The target was a T9SS C-terminal target domain-containing protein from Ignavibacteriota, possibly a single domain of the full protein. Its site was a patch of β-strands and adjoining loops, where hydrophobic side chains lay among lysines and small polar residues. The binder was a nanobody (VHH).

Target sequence: MEFELLQNYPNPFNPTTTIKFTIPNVGDEYIRPLQTRLIVYDILGREVATLVNTKLQSGNHEVKFDGRNLSSGVYFYKLDVDNIYSASKKMMLIK

Starting nanobody: EVQLVESGGGLVQPGGSLTLSCAASGFTFSDYDMAWYRQAPGKKRELVAGILIDGLAGYADSVKGRFTISRDNAKNSVYLQMNSLRAEDTAVYYCAAYRDDHGFSGGPLIYWGQGTLVTVSS

Backbone model:
């Protein structure tokens, strides 16, 4: 099971989209929850939403993001797992 | 040097049509998401339509059904077909390209054109 951050769907979106990601196993004796952060940023790098900030089990996860209170534009979502794995992707909100 | 050059603006009557073009240079066009923004006098610049590298498009609610964005990667160009124009569509229209700056903490960069004026008036 490998670390992965998927492109949001739908994209472009109005005003909701789904972000899917995969948390890998670390270690080989025991599956433990990993500290996971999924944060949305605007084009200036300002944090505009925190979607995940908790420990999650390894495996596939999804979260819905609602942009109704944000301006149309391009946003950036970044996934950090266990301070070891990170990835980011961009998404386009068009209301 | 990145350049985005808009053309096709002008004066048109309500109900009329215009096609805007944006010619791009200085970057690998097929790797960039593209968009059209507009700015009416006294208003903030707003996103009108976007088109992703795979050709999927999205539209502001105010223009859905009337405007169509398209891209031609062979010509390094993006287009905005504007039909059923209304007075409230009067604005300077800007082409935008979204650069993905992986490794930067600031997120994607936007390149802008100089704009082309569309006036919808009797």
């Amino acid at each position: 099971m490998e670390f992965e951050l998927l492109q949001n769907y739908p994209n472009p979106f109005n005003p909701t989209t789904t972000i899917k990601f995969t948390i890998p196993n670390v270690g080989d004796e025991y599956i433990r929850p990993l500290q996971t952060r999924l944060i949305v940023y605007d084009i200036l790098g300002r944090e505009v939403a925190t979607l995940v900030n908790t420990k999650l089990q390894s495996g596939n996860h999804e979260v819905k993001f609602d942009g109704r209170n944000l301006s149309s534009g391009v946003y950036f979502y970044k996934l950090d797992v266990d301070n070891i794995y990170s990835a980011s992707k961009k998404m386009m909100l068009i209301k | 040097e990145v350049q985005l050059v808009e053309s096709g603006g002008g004066l048109v009557q309500p109900g009329g049509s215009l096609t805007l073009s944006c010619a791009a240079s200085g970057f690998t066009f097929s790797d960039y998401d593209m968009a059209w923004y507009r700015q009416a006098p006294g208003k903030k610049r707003e996103l009108v339509a976007g088109i992703l590298i795979d050709g999927l498009a999205g539209y502001a609610d105010s223009v859905k059904g009337r405007f169509t964005i398209s891209r031609d990667n062979a010509k390094n160009s993006v287009y905005l077909q504007m039909n059923s124009l209304r007075a409230e569509d009067t604005a300077v229209y800007y082409c935008a390209a979204y650069r993905d700056d992986h490794g930067f903490s600031g997120g994607p960069l936007i390149y802008w054109g100089q704009g082309t004026l569309v006036t919808v008036s009797s």

All structures here were computed, so read every effect on binding as a prediction rather than a measurement.

In the starting model, the nanobody's D33 in CDR1 formed a salt bridge with target K90, and L52 in CDR2 rested against target N11, P12 and M92. From CDR3, Y98 lay against target V74, K90 and M92, while I110 met target I43. The framework took part too. Its L47 covered target S72, G73 and I94, and its D61 hydrogen-bonded to target N14 and lay against target K95, with which it shared a backbone-to-backbone hydrogen bond. Each candidate was made from the working design, meaning the best one so far, and compared with it.

Carrying P108→V in CDR3, the modeled complex appeared far more stable than the starting one. Proline had made no lasting contact, whereas valine settled against target V74, F76 and K90, and the nanobody's G106 gained a backbone hydrogen bond to target S88. Valine suits such a surface, since even lysine offers a hydrocarbon stem to lean on. Removing proline's ring may also have let the loop lie closer to the strand. This candidate became the working design.

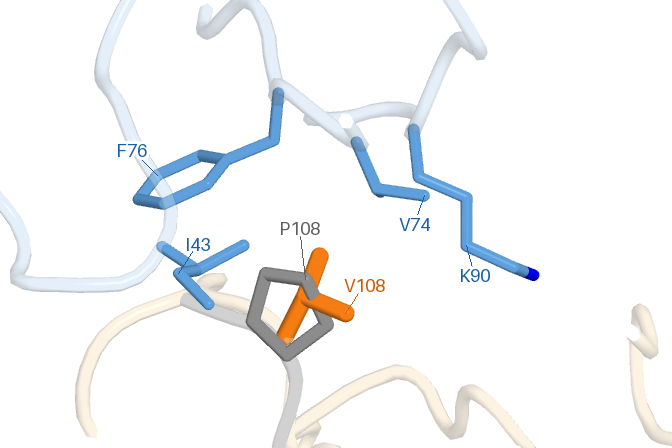
P108→V is shown with target I43, V74, F76 and K90, with the old side chain in gray, the new one in orange and target residues in blue. Throughout, dashed lines are the polar contacts of just the one model drawn; the text follows the consensus of the predictions, so the two can differ.

The D33→E + S105→Y variant was predicted to bind the target far worse. D33 had paired with target K90, while S105 in CDR3 had only grazed target F76 and K78. With both side chains enlarged, the nanobody could not be placed reliably on the target. This candidate alone could not show which mutation was responsible, and neither was kept.

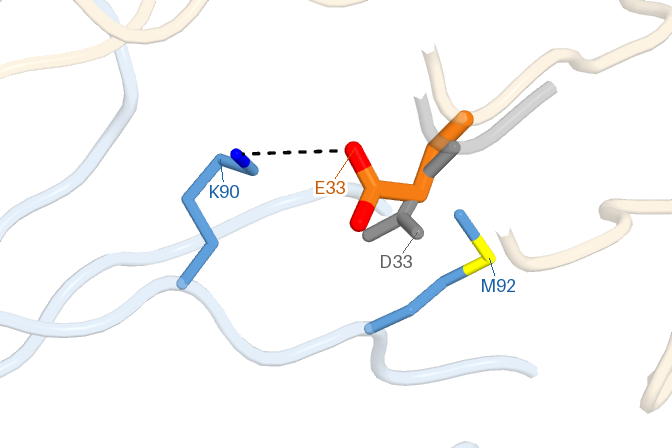
D33→E is shown with target K90 and M92.

The model suggested that D100→W left affinity far lower than before. This CDR3 aspartate had formed another salt bridge with target K90, and with tryptophan no dependable binding arrangement emerged. The mutation both removed a negative charge and introduced the largest side chain, which may have been too much for the loop to accommodate beside the target. D100 stayed.

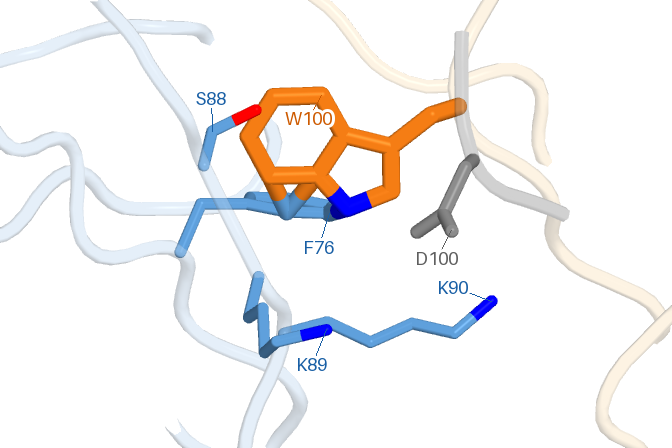
D100→W is shown with target F76, S88, K89 and K90.

Edited by G107→V, the nanobody was expected to bind less strongly. Glycine at this CDR3 position had brushed target F76, and valine only brushed target I43 and F76. The neighboring V108 gained contact with target I43, but the backbone hydrogen bond from G106 to target S88 disappeared. Glycine permits backbone angles that branched valine resists, so the loop probably needed that freedom here. The mutation was dropped.

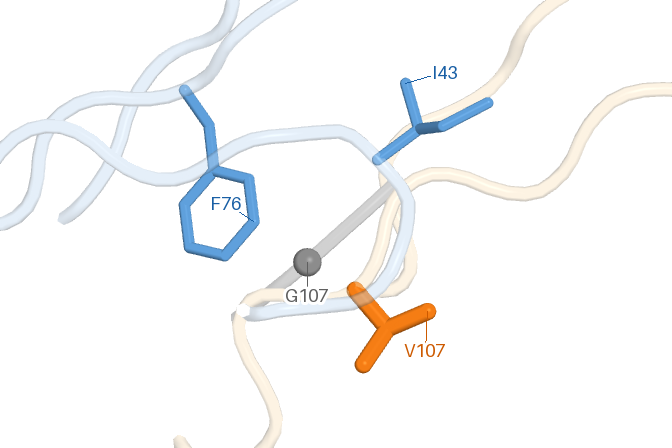
G107→V is shown with target I43 and F76.

With D100→E, the computed complex appeared about as stable as the working design. Glutamate, one carbon longer, rested against target K90 without forming aspartate's salt bridge. That suggested this particular bridge was replaceable, and that tryptophan's trouble had involved more than breaking it. With no clear gain, the working design kept aspartate.

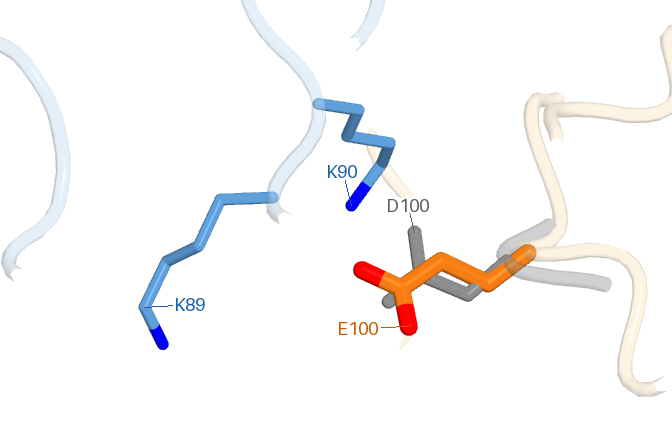
D100→E is shown with target K89 and K90.

For the L52→Y variant, the prediction was much weaker binding. Leucine in CDR2 had fitted against target N11, P12 and M92, where a loop lies beside a strand. Tyrosine gave no trustworthy model of the complex, possibly because its long, rigid ring could not fit that space. Leucine was retained.

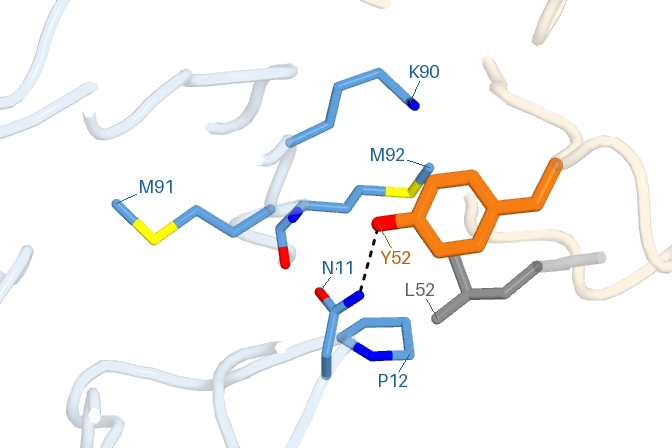
L52→Y is shown with target N11, P12, K90, M91 and M92.

According to the model, D33→E on its own left affinity far lower. Glutamate still lay against target K90 and still formed the salt bridge, but the nanobody's L52 lost contact with target M92 and its G106 lost the hydrogen bond to target S88. Holding the same charge pair with a longer side chain may have pushed the surrounding surfaces apart. This mutation, again discarded, was damaging enough to account for the earlier result with S105→Y, whose own effect remained unknown.

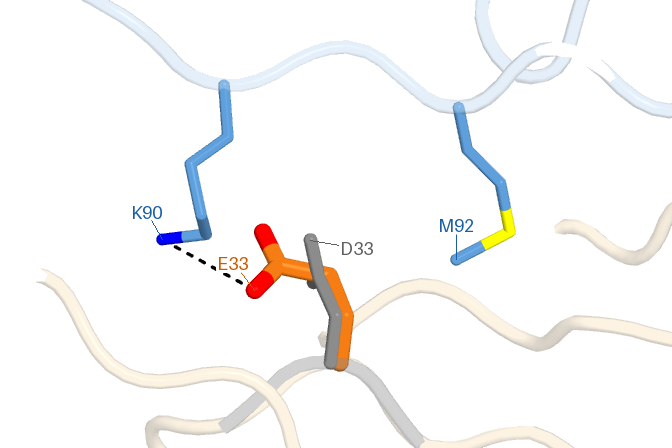
The single mutation D33→E is shown with target K90 and M92.

Once given M34→R, the nanobody was predicted to bind far less strongly. This CDR1 methionine had made only glancing contact with target M92, so contacts did little to explain why arginine yielded no reliable complex. The position usually points into a nanobody's core, where a buried charge could disturb the fold supporting its neighbor D33. Methionine stayed.

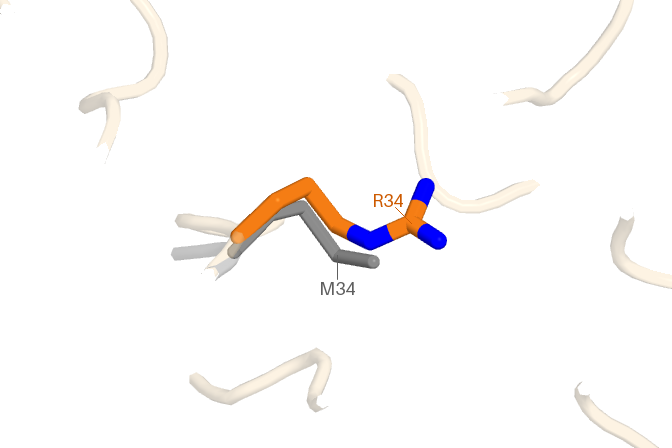
M34→R is shown with no target residue near enough to be drawn.

Bearing L52→N, the modeled complex looked about as stable as the working design. Asparagine gave up leucine's packing against target N11, P12 and M92 and instead hydrogen-bonded to the backbone of N11, while the nanobody's D33 gained contact with target M92. Leucine and asparagine are similar in shape, so fit seemed to matter more here than hydrophobicity. The exchange was not carried forward.

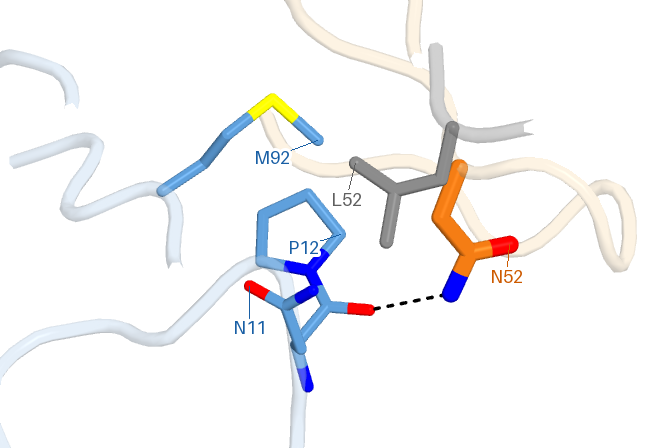
L52→N is shown with target N11, P12 and M92.

The Y59→M + Y98→I variant was computed to bind the target better. Position 59 in CDR2 only skimmed target I94 with either residue. In CDR3, isoleucine kept tyrosine's contacts with target V74 and K90 but let go of target M92, which the nanobody's L47 picked up. Its D100 also settled against target K90, and its V108 against target I43. A smaller hydrophobic side chain at 98 may have allowed the surfaces to close together, although the pair alone could not establish that. Both mutations entered the working design.

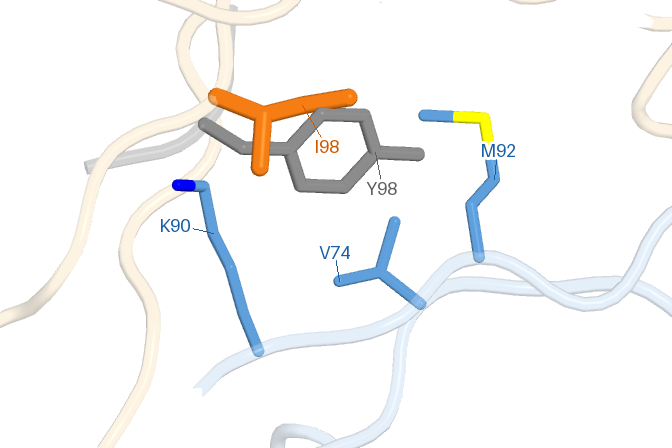
Y98→I is shown with target V74, K90 and M92.

The model indicated that the reversal M59→Y left affinity about where it was. Tyrosine, like methionine, scarcely reached target I94. Because this candidate kept I98, it separated the previous two mutations and pointed to Y98→I as the source of their gain. The working design continued with M59.

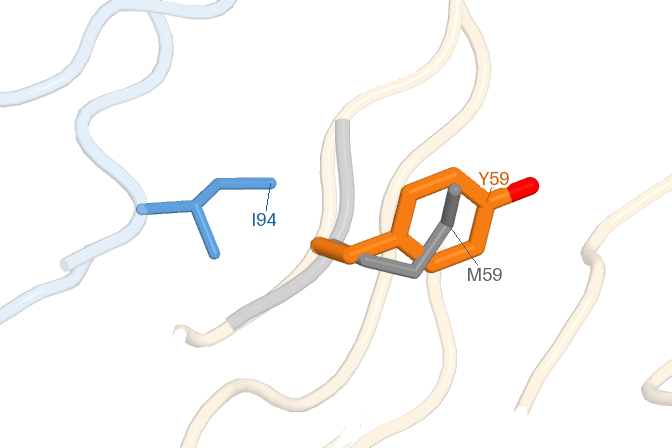
M59→Y is shown with target I94.

With G50→F introduced, the nanobody was expected to bind far less strongly. This CDR2 glycine had sat just within reach of target P12, M92 and I94. Those hydrophobic neighbors might seem to invite a ring, yet phenylalanine produced no convincing complex. A glycine with few contacts can mark a place where two proteins approach too closely for a large side chain, and that seemed likely here. G50 was kept.

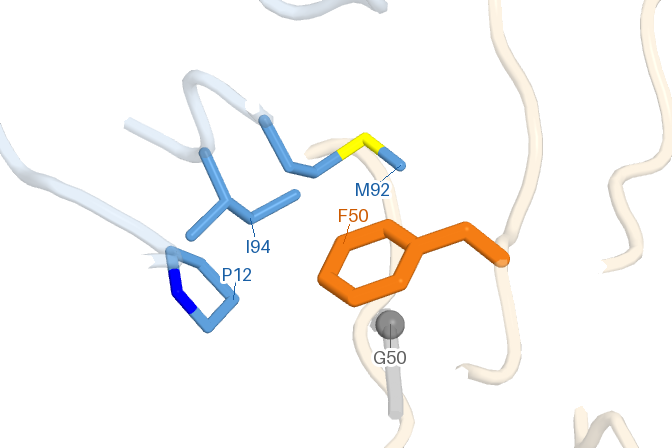
G50→F is shown with target P12, M92 and I94.

Carrying V108→E, the predicted complex appeared less stable than the working design. Valine had been nestled against target I43, V74 and F76, whereas glutamate held no consistent contact. The nanobody's L109 came to rest on target F76, and its D100 lost its packing against target K90. A carboxylate is costly to strip of water against a hydrophobic patch, which probably explained why it did not take valine's place. V108 remained.

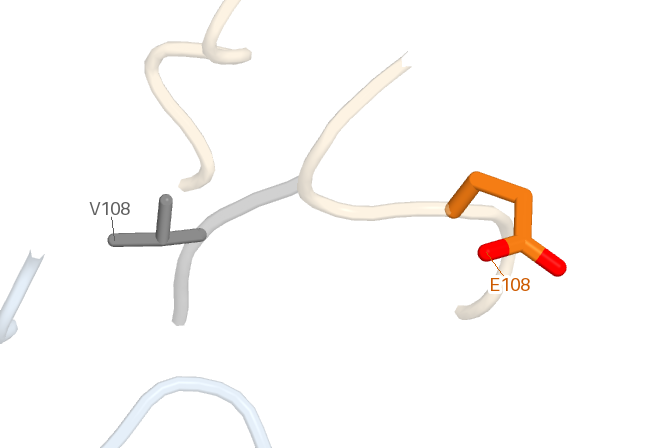
V108→E is shown with the old binder laid onto the new pose and no target residue near enough to be drawn.

For D33→G + G58→V, predicted binding was far worse. The first mutation removed the CDR1 carboxylate that had paired with target K90. The second added a branched side chain in CDR2, where glycine had lightly touched target P12 and I94. No bound arrangement could be assigned with confidence, and the lost charge, new crowding or both could have been responsible. Neither mutation was adopted.

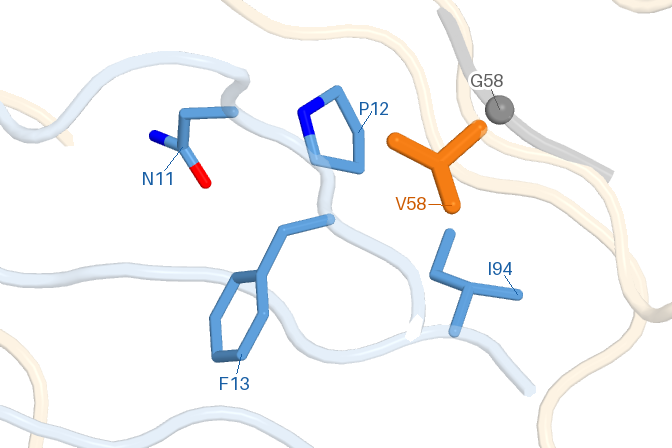
G58→V is shown with target N11, P12, F13 and I94, with the variant laid onto the earlier design's pose.

The model suggested that G50→L left affinity far below that of the working design. Where glycine had lain near target P12, M92 and I94, leucine gave no reliable complex. It is smaller and more flexible than phenylalanine, so the shared outcome supported a general lack of room over a specific problem with aromatic rings. Glycine again stayed.

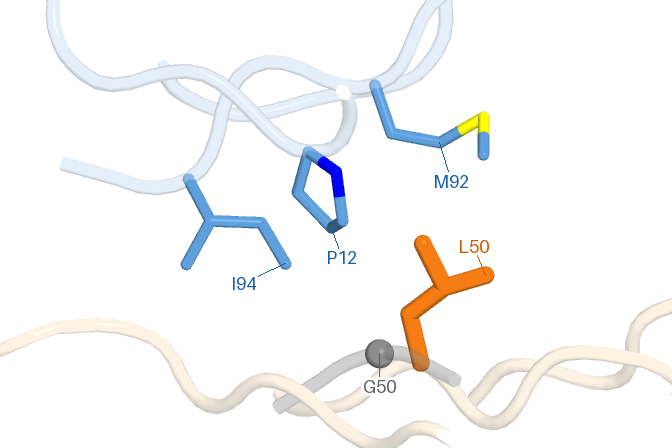
G50→L is shown with target P12, M92 and I94.

Edited by H102→F, the nanobody was predicted to bind more strongly. Histidine at this CDR3 position had found no regular partner, but phenylalanine lay across target F76, S88, K89 and K90. Its nonpolar ring probably suited the target's aromatic ring and lysine stems better than polar histidine had. In exchange, the nanobody's D100 lost both its packing and its salt bridge with target K90, and V108 lost contact with target I43. The new packing apparently outweighed those losses, and F102 joined the working design.

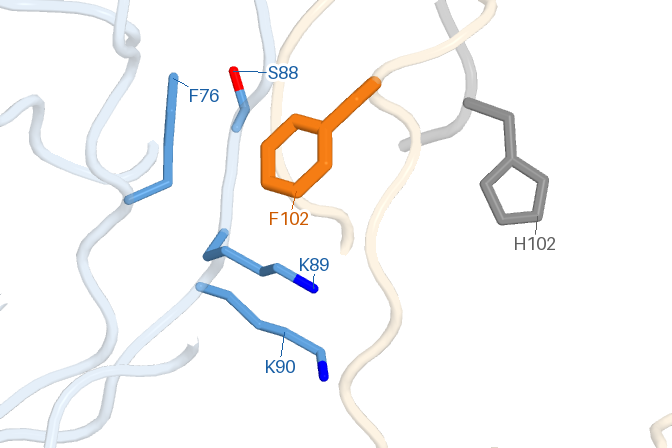
H102→F is shown with target F76, S88, K89 and K90.

With L52→F, the modeled complex appeared far less stable than the working design. The nanobody shifted on the target, and position 52 left target N11 and P12 to lie against V74, K90, M91 and M92. New contacts formed from nanobody D33, Y37 and L56 to target K90, I43 and N11, respectively. Meanwhile, L47 lost target I94, I98 lost target K90 and F102 lost target K89. As with tyrosine, the ring seemed too large for the original space, and the contacts gained in a displaced position did not compensate. The mutation was rejected.

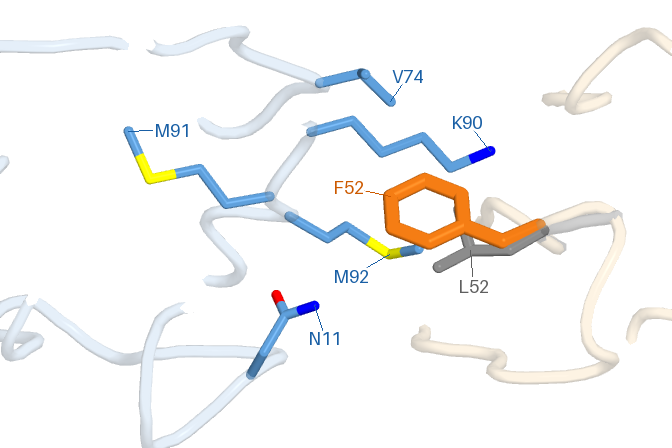
L52→F is shown with target N11, V74, K90, M91 and M92, with the old binder laid onto the new pose.

The best design overall carried Y59→M + Y98→I + H102→F + P108→V. It was predicted to bind far better than the starting nanobody, and its interface was modeled with confidence.

Final nanobody: EVQLVESGGGLVQPGGSLTLSCAASGFTFSDYDMAWYRQAPGKKRELVAGILIDGLAGMADSVKGRFTISRDNAKNSVYLQMNSLRAEDTAVYYCAAIRDDFGFSGGVLIYWGQGTLVTVSS

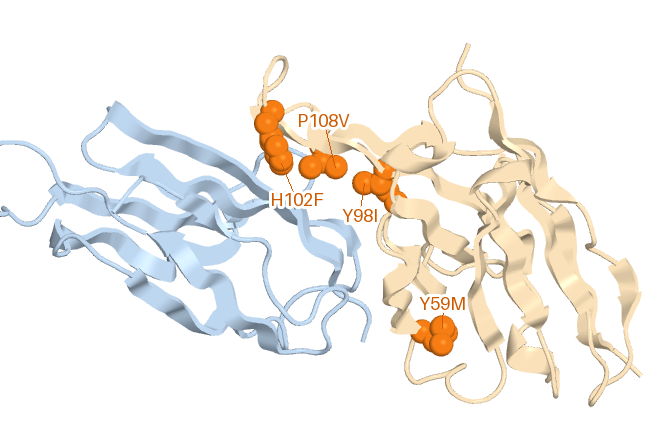
The whole final complex is shown with the target in pale blue, the binder in pale orange and the side chains that differ from the start as orange spheres.

Taken together, the predictions favored a CDR3 that laid hydrophobic side chains over the target's strands. In the final model, compact I98 met target V74 and K90, aromatic F102 covered target F76 and S88 through K90, V108 met target F76 and K90, and I110 met target I43 and V74. Target K90 was central, serving as both a packing surface and a charge partner. The favored partner for that charge was a short aspartate at nanobody position 33, whereas the salt bridge from position 100 appeared expendable. At position 52, the predictions favored a medium-sized residue, either leucine for packing or asparagine for a hydrogen bond. Framework L47 provided hydrophobic contact and D61 provided hydrogen bonds, although neither was varied, and position 59 accepted methionine or tyrosine alike.

The predictions argued against bulk at nanobody position 50, aromatic rings at 52, glutamate at 33 or 108, tryptophan at 100 and arginine at the probably buried position 34. They also preferred glycine to valine at 107, and valine to proline at 108. Added hydrophobic surface was favored where CDR3 could lay it on the patch around target F76 and K90, while the close approach of CDR2 near target P12 and M92 called for small or medium side chains.